Variants of a minibinder against an ascorbate-specific PTS EIIA component

The target is the ascorbate-specific PTS system EIIA component from Actinomycetota.

Target sequence: MSLRRLAEAFADNSIRVKAAALDREHAIELAGDLLVASGRTTPEYTASMVDVLDSHGPYFVIAPGIALAHAKPSEFVLSTGLSLLTLAEPIVFGNDANDPVELVFGLCAIDHNSHIEMLAELSTLLSDNDAVNILLNAGDTEQIRSIFE

Starting binder sequence: GLEEVLELLIEFGEQLIERTERVIGNPSKRDVKLFKWRVDVLRGYLAQMEEPDEPVKRRLYRKLKRILRRAERLLARAQRRLEELERERRRQ

Folding the sequences together gives this model.
């Protein structure tokens, strides 16, 4: 497992720690905006992520306390990557088994191949309890980036 | 292309099976939820596909379907094991 791919997936400006989000839609917007800020997508991709939330919101929650927001590959994706939003206060996404959410990942991919590869990398990260504990307790982005060193 | 997508999904599914088998005797709640998510990913991709006519792609497609069925059985076992462990804790 190469942590270099994850480090590259989290470009500059892709991580925000202890964000204040009003609800699940706002949290998804913030995660999408980090993909824009890091040069991965146009703002239209964020809108696509929010559109999926209205119909599939509970399915965004993939593990206890963890949501993954993404939309299909499209012209709005400039390069494949990830964003991470850790929440100052947990948010209910509507998934009884896994709520409330404390970590929100955004994912964008230029095609299905890179999408599958990124999902595999992310699942490996989330299977590491020590890494997840760092993500949940980090006070700044440097603490999070230390996982990839 | 489709062949490459199938090969990546096969690798994804084989890794899922290996990790699930490693923890199957004492799975955590997190383990089971992540396994379910990965099974749902595989199922989602397969649901968007039709079985290809081309022999090489058809072989890969059928292999991926077998991997999904095996992963689904392992997930069910992990879920039952987790329920057993939680029931035992309550009796303690």
């Amino acid at each position: 497992m190469s942590l270099r791919r994850l480090a590259e997936a989290f470009a500059d400006n892709s991580i925000r720690v202890k964000a204040a989000a009003l609800d699940r839609e706002h949290a998804i917007e913030l995660a999408g905006d980090l993909l824009v800020a890091s040069g991965r997508t146009t703002p239209e991709y964020t809108a696509s992520m929010v559109d999926v939330l209205d119909s599939h919101g509970p399915y965004f929650v993939i593990a206890p306390g963890i949501a993954l927001a993404h939309a299909k590959p499209s012209e709005f994706v400039l390069s494949t990557g990830l964003s991470l939003l850790t929440l100052a206060e947990p948010i209910v996404f509507g998934n009884d088994a896994n709520d409330p959410v404390e970590l929100v990942f955004g994912l964008c991919a230029i095609d299905h191949n890179s999408h599958i590869e990124m999902l595999a990398e992310l699942s490996t990260l989330l299977s590491d309890n020590d890494a997840v504990n760092i993500l949940l307790n980090a006070g700044d982005t440097e603490q999070i980036r230390s996982i990839f060193e | 292309g489709l062949e490459e997508v199938l090969e990546l999904l096969i690798e994804f599914g084989e890794q899922l099976i290996e990790r699930t088998e490693r923890v199957i005797g004492n799975p955590s709640k997190r383990d089971v939820k992540l396994f379910k998510w990965r099974v749902d990913v595989l199922r989602g991709y397969l649901a968007q596909m039709e079985e290809p006519d081309e022999p090489v792609k058809r072989r890969l497609y059928r292999k991926l379907k077998r991997i999904l069925r095996r992963a689904e059985r392992l997930l069910a076992r992990a879920q039952r094991r987790l329920e057993e462990l939680e029931r035992e804790r309550r009796r303690q």

All structures and binding outcomes here are computed predictions, not measurements.

Variant 1. The binder's Arg30, on helix 2, hydrogen-bonds to the target's Asn129. Does aspartate in place of Arg30 push predicted affinity up or down? Result: Down, so the starting design stays. No reliable binding pose emerges. Aspartate reverses the charge and may be too short to reach Asn129.

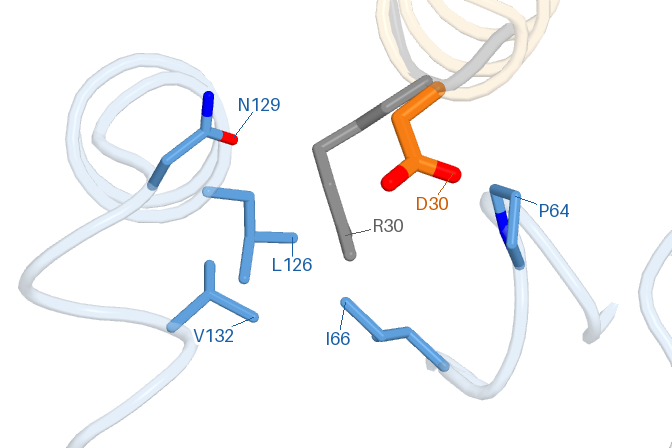
Aspartate (new side chain, orange) in place of Arg30 (old side chain, gray), overlaid on the earlier pose, with target Leu126, Asn129 and Val132 in blue. Here and below, any dashes link polar atoms that lie close in one sampled model; only those that persist from model to model count as bonds in the text.

Variant 2. The binder's Lys33, on helix 2, rests against Pro64 in a target loop. What does glutamine in place of Lys33 do to binding? Result: It greatly enhances predicted binding and is carried forward. Gln33 contacts target Ala63, Pro64 and Asn98, and hydrogen-bonds to Asn98. Binder Lys29 now meets target Pro64 and bonds to the Ala97 backbone, while binder Arg30 reaches target Val132. Glutamine's length and ability to accept a hydrogen bond probably help seat the helix against these loops.

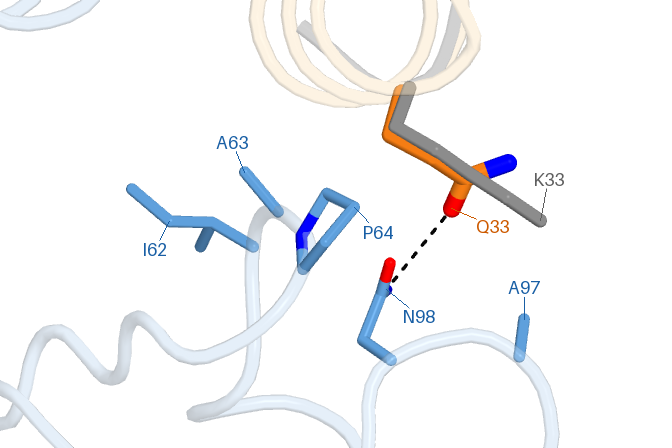
Glutamine in place of Lys33, with target Ala63, Pro64 and Asn98.

Variant 3. Consider histidine in place of both Glu4 and Arg38, serine in place of Arg19 and isoleucine in place of Gln33. The old residues touch target Asn113, Ser123, Ser127 and Asn98, respectively. How does this compare with the best design so far? Result: It probably underperforms by a wide margin, with no dependable pose. Isoleucine cannot hydrogen-bond to Asn98, but any of the four mutations could contribute.

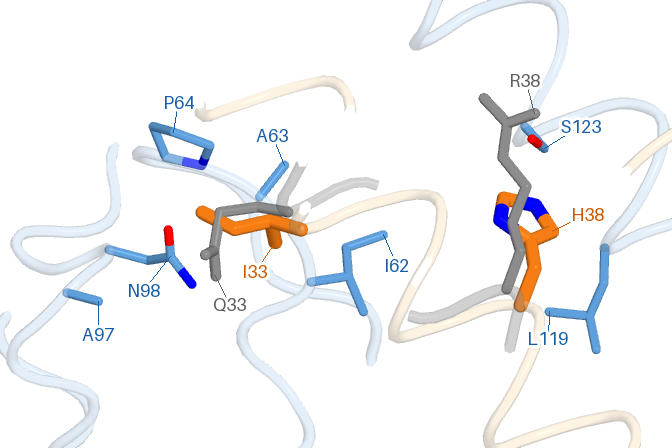
Isoleucine in place of Gln33 and histidine in place of Arg38, with target Pro64, Asn98 and Ser123.

Variant 4. Binder Leu9, Arg30, Gln33 and Arg38 contact target Ile116, Asn129, Asn98 and Ser123, respectively. Is the interaction likely to be reinforced by isoleucine in place of Leu9, lysine in place of both Arg30 and Gln33, and glutamate in place of Arg38? Result: No, it is likely to be badly undermined, and the pose is uncertain. Restoring Lys33 presumably undoes the earlier gain, though its share cannot be separated.

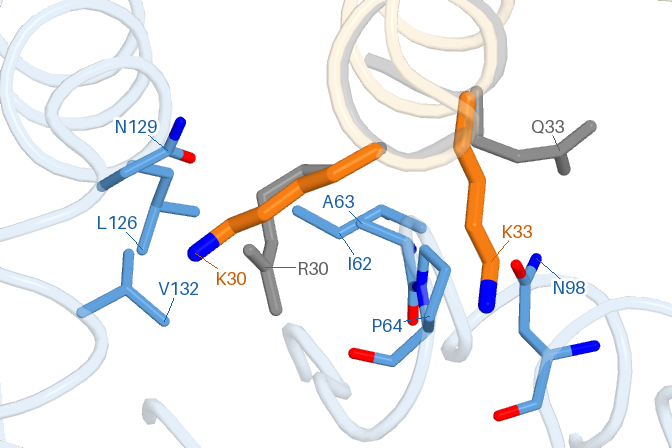
Lysine in place of both Gln33 and Arg30, overlaid on the earlier pose, with target Pro64, Asn98 and Asn129.

Variant 5. Binder Glu3 has no lasting target contact, whereas Tyr45, on helix 2, hydrogen-bonds to target His112 and His115 and lies against both and Ile116. With arginine in place of Glu3 and glutamate in place of Tyr45, does the binder lose or gain affinity? Result: It loses predicted affinity. Glu45 keeps only His112, binder Glu4 loses its bond to target Asn113, and binder Leu8 leaves target Ile116. The missing aromatic ring is the likelier cause, although neither mutation is tested alone.

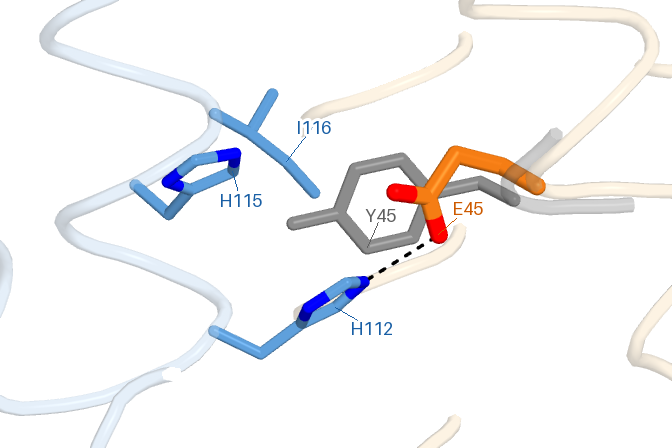
Glutamate in place of Tyr45, with target His112, His115 and Ile116.

Variant 6. Take phenylalanine in place of Arg19, proline in place of Lys29, leucine in place of Gln33 and asparagine in place of Met49. Arg19 touches target Ser127, Lys29 and Gln33 bond to target Ala97 and Asn98, and Met49 sits in a loop without a steady partner. If built, would this beat the best design so far? Result: Probably not; it would fall far short. No trustworthy pose is found. Two side chains that bond to the target are gone, and proline may distort helix 2.

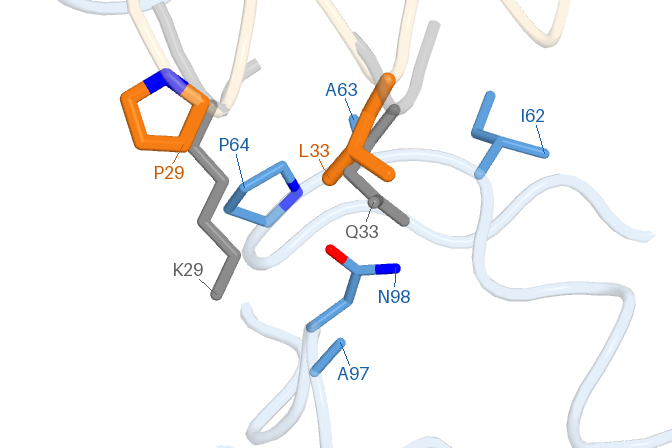
Leucine in place of Gln33 and proline in place of Lys29, with target Pro64, Ala97 and Asn98.

Variant 7. Binder Gln33 bonds to target Asn98, and Trp37, one helical turn along, nestles among target Ile62, Leu68, Leu119 and Ser123. Do asparagine in place of Gln33 and serine in place of Trp37 push predicted affinity up or down? Result: Sharply down, leaving no convincing pose. Serine probably cannot fill this largely hydrophobic site, and the shorter asparagine may miss Asn98.

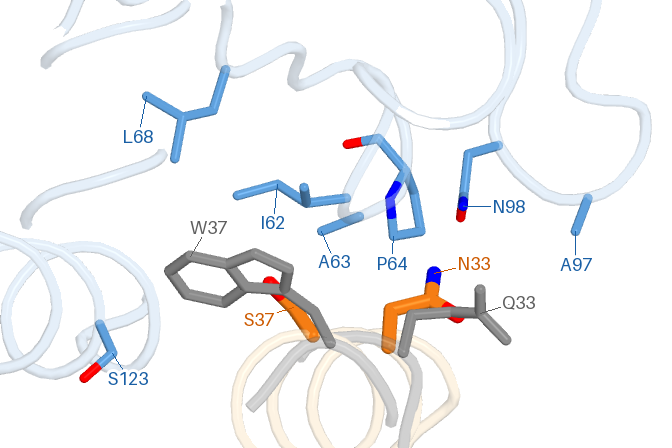
Serine in place of Trp37 and asparagine in place of Gln33, overlaid on the earlier pose, with target Ile62, Leu68 and Asn98.

Variant 8. Binder Glu4 and Arg30 bond to target Asn113 and Asn129, Val5 grazes the target near His112, and Leu34 lies against target Ala63 and Leu126. What do aspartate in place of Glu4, glutamate in place of Val5, proline in place of Arg30 and valine in place of Leu34 do to binding? Result: They severely impair predicted binding, and the pose is unresolved. Proline in a helix and a shorter hydrophobic side chain at 34 are both plausible causes.

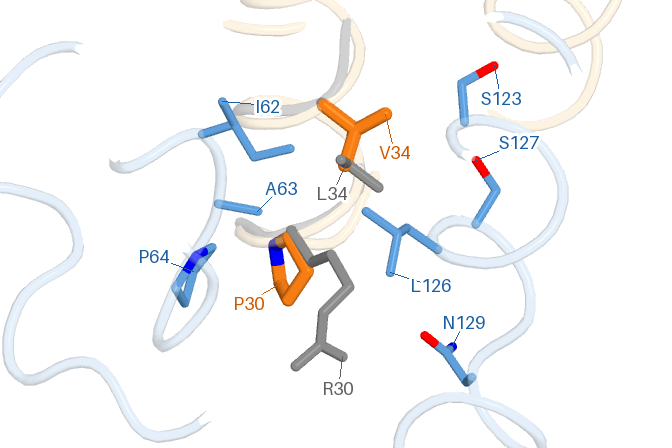
Proline in place of Arg30 and valine in place of Leu34, overlaid on the earlier pose, with target Ala63, Leu126 and Asn129.

Variant 9. Consider isoleucine in place of Leu9, valine in place of Phe12, asparagine in place of Trp37 and glutamate in place of Arg38. Leu9 touches target Ile116, Phe12 covers target Leu119 and Ala120, Trp37 fills its hydrophobic site, and Arg38 meets target Ser123. How does this compare with the best design so far? Result: It probably underperforms greatly, and cannot be placed reliably on the target. Removing two aromatic side chains likely strips away much of the buried surface.

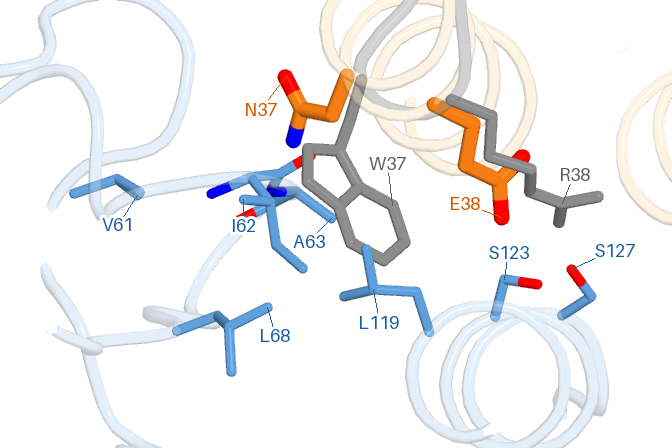
Asparagine in place of Trp37 and glutamate in place of Arg38, overlaid on the earlier pose, with target Ile62, Leu119 and Ser123.

Variant 10. On binder helix 1, Glu4 hydrogen-bonds to target Asn113 and Gln15 brushes target Ala120. Is the interaction likely to be reinforced by arginine in place of both Glu4 and Gln15? Result: Yes, likely reinforced, and both mutations are carried forward. Arg4 lies against Asn113 without the hydrogen bond, and Arg15 still only brushes Ala120. Binder Arg19 gains a bond to target Ser123, against which binder Arg38 no longer packs. Positive charge may suit the nearby target Glu117, but neither mutation can be credited alone.

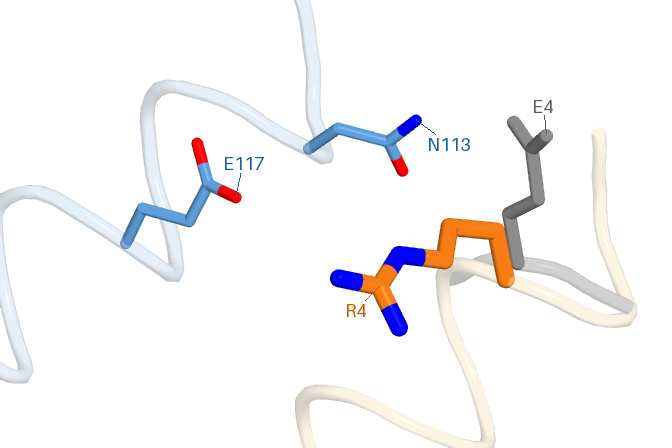
Arginine in place of Glu4, with target Asn113 and Glu117.

Variant 11. Binder Gln33 still touches target Ala63 and Pro64 and bonds to Asn98. With glutamate in place of Gln33, does the binder lose or gain affinity? Result: It loses predicted affinity, so glutamine stays. Glu33 makes the same contacts, which therefore do not explain the drop. Binder Lys29 and Arg30 lose their packing against target Ala97 and Pro64, respectively, which may matter in this setting.

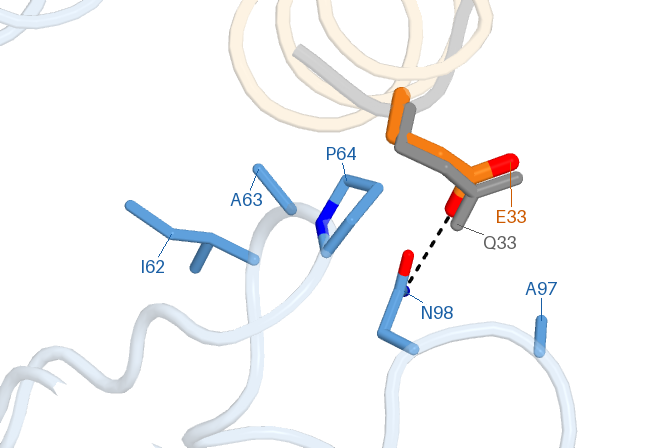
Glutamate in place of Gln33, with target Ala63, Pro64 and Asn98.

Variant 12. Binder Leu8, on helix 1, spans target Asn113, Ile116 and Glu117. If a variant with valine in place of Leu8 were built, would it beat the best design so far? Result: Probably not; it would fall far short. Val8 reaches only Ile116, and binder Arg19 loses its bonds to target Ser123 and Thr124. New contacts, including a salt bridge from binder Arg4 to Glu117, do not compensate. Leucine's extra length probably helps helix 1 sit properly along the target helix.

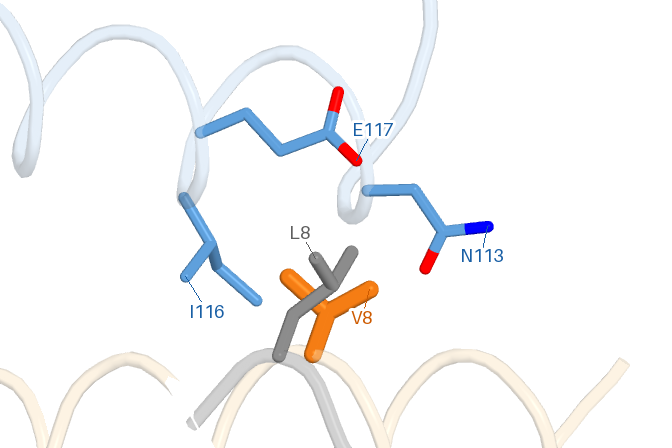
Valine in place of Leu8, with target Asn113, Ile116 and Glu117.

Variant 13. Binder Val5 grazes target His112, while Arg19 bonds to target Ser123 and Thr124, Gln33 to target Asn98, and Tyr45 to target His112 and His115. Do leucine in place of Val5, threonine in place of Arg19, tyrosine in place of Gln33 and serine in place of Tyr45 push predicted affinity up or down? Result: Far down. Leu5 settles against His112 and Tyr33 against the target loops, but Thr19 loses contact and Ser45 scarcely reaches the target. The added packing apparently cannot replace hydrogen bonds lost at three positions.

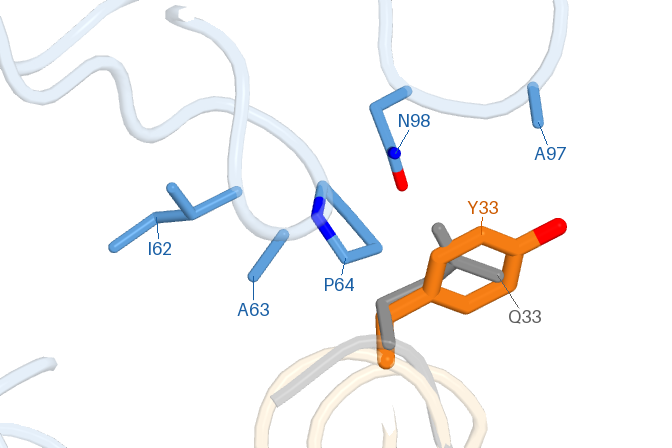
Tyrosine in place of Gln33, with target Pro64, Ala97 and Asn98.

Variant 14. Binder Arg15 brushes target Ala120, Leu16 has no steady partner, Gln33 bonds to target Asn98, and Arg38 bonds to target Ser123 and Ser127. What do glutamine in place of Arg15, asparagine in place of Leu16, glutamate in place of Gln33 and alanine in place of Arg38 do to binding? Result: They enhance predicted binding, and all four are carried forward. Gln15 and Asn16 only skim the target, Glu33 keeps the Asn98 bond, and Ala38 has no lasting contact. Binder Arg19 shifts a bond from Ser123 to Ser127, which binder Leu34 now touches too. Alanine may make room for them, though no variant isolates it. The set gains despite including Glu33, which alone lowers predicted affinity in variant 11.

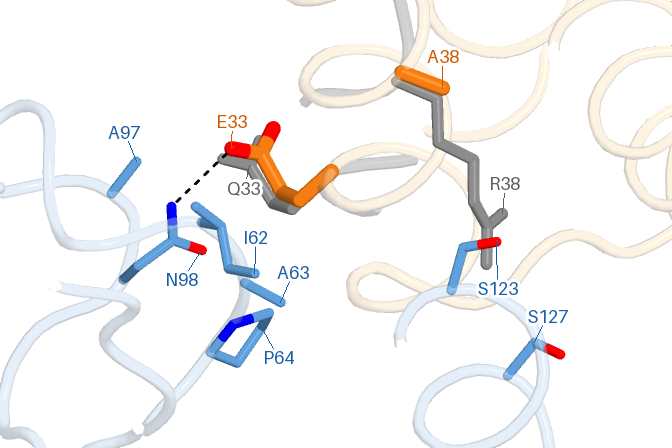
Glutamate in place of Gln33 and alanine in place of Arg38, with target Asn98, Ser123 and Ser127.

Variant 15. Binder Phe12 covers target Leu119 and Ala120, and Leu34 meets target Ala63, Leu126 and Ser127. With glycine in place of Phe12 and threonine in place of Leu34, how does the binder compare with the best design so far? Result: It probably underperforms heavily, with no credible pose. Both helices give up hydrophobic bulk, and glycine may also loosen helix 1.

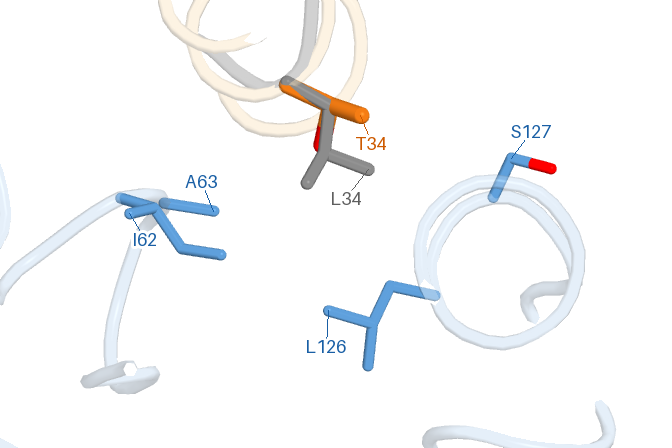
Threonine in place of Leu34, overlaid on the earlier pose, with target Ala63, Leu126 and Ser127.

Variant 16. Binder Leu34 sits between the target's loop at Ala63 and its helix at Leu126. Is the interaction likely to be reinforced by lysine in place of Leu34 alone? Result: No, it is likely to be severely undermined, and no pose can be trusted. Burying a charge against these nonpolar residues is probably costly.

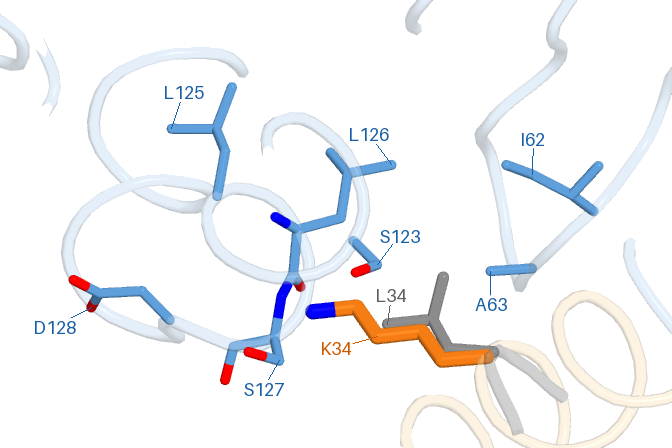
Lysine in place of Leu34, overlaid on the earlier pose, with target Ile62, Ala63 and Leu126.

Variant 17. Binder Glu33 touches target Ala63 and Pro64 and bonds to Asn98. With glutamine in place of Glu33, does the binder lose or gain affinity? Result: Neither gain nor loss is predicted, so glutamate stays. Gln33 makes the same contacts. Their shared length and hydrogen bonding probably matter most, and glutamine's advantage in variant 11 seems to depend on the surrounding residues.

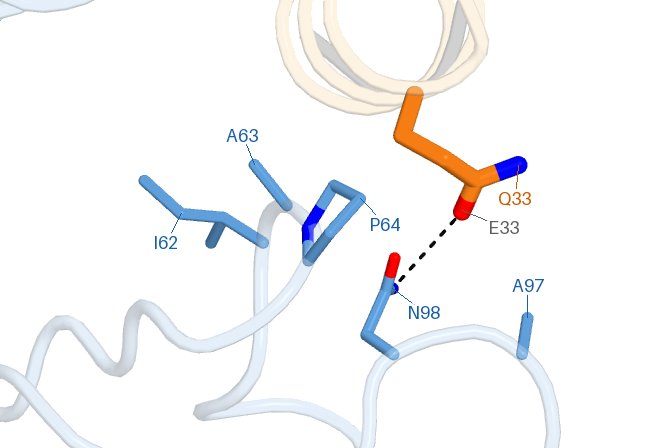
Glutamine in place of Glu33, with target Ala63, Pro64 and Asn98.

The best design overall is variant 14, which has a confidently modelled interface and is predicted to bind far better than the start. It carries arginine in place of Glu4, asparagine in place of Leu16, glutamate in place of Lys33 and alanine in place of Arg38.

Final binder sequence: GLERVLELLIEFGEQNIERTERVIGNPSKRDVELFKWAVDVLRGYLAQMEEPDEPVKRRLYRKLKRILRRAERLLARAQRRLEELERERRRQ

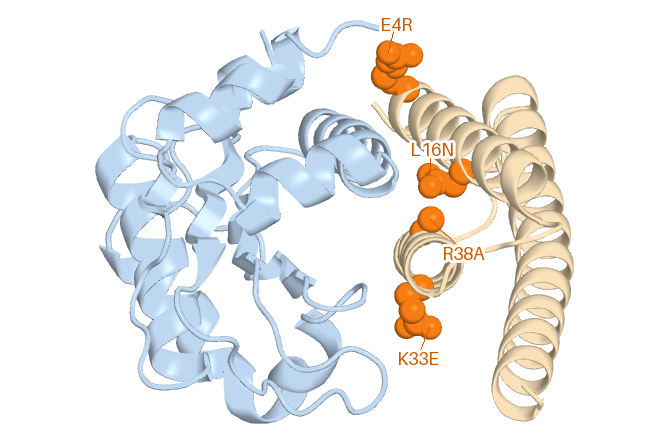
The whole final complex, with the target pale blue, the binder pale orange and side chains that differ from the start as orange spheres.

The predictions favor a binder with a hydrophobic center spread over two helices. Its Leu8, Leu9 and Phe12 follow the target helix around Ile116 and Ala120, while its Leu34, Trp37 and Val41 cover target Ile62, Ala63, Leu68, Leu119 and Leu126. Single mutations support leucine at 8 and 34; the case for the aromatic residues rests on contacts and combined mutations.

Around that center, they favor long hydrogen-bonding side chains: glutamine or glutamate at 33 for target Asn98, lysine at 29 for the Ala97 backbone, arginine at 30 for Asn129, arginine at 19 for Thr124 and Ser127, and tyrosine at 45 for His112 and His115. Binder Arg4, Asn16 and Ala38 are supported only as parts of combinations. The predictions disfavor valine at 8, aspartate at 30 and lysine at 33 or 34. Less directly, they argue against shrinking the aromatic residues, placing a nonpolar side chain at 33 or putting proline in helix 2.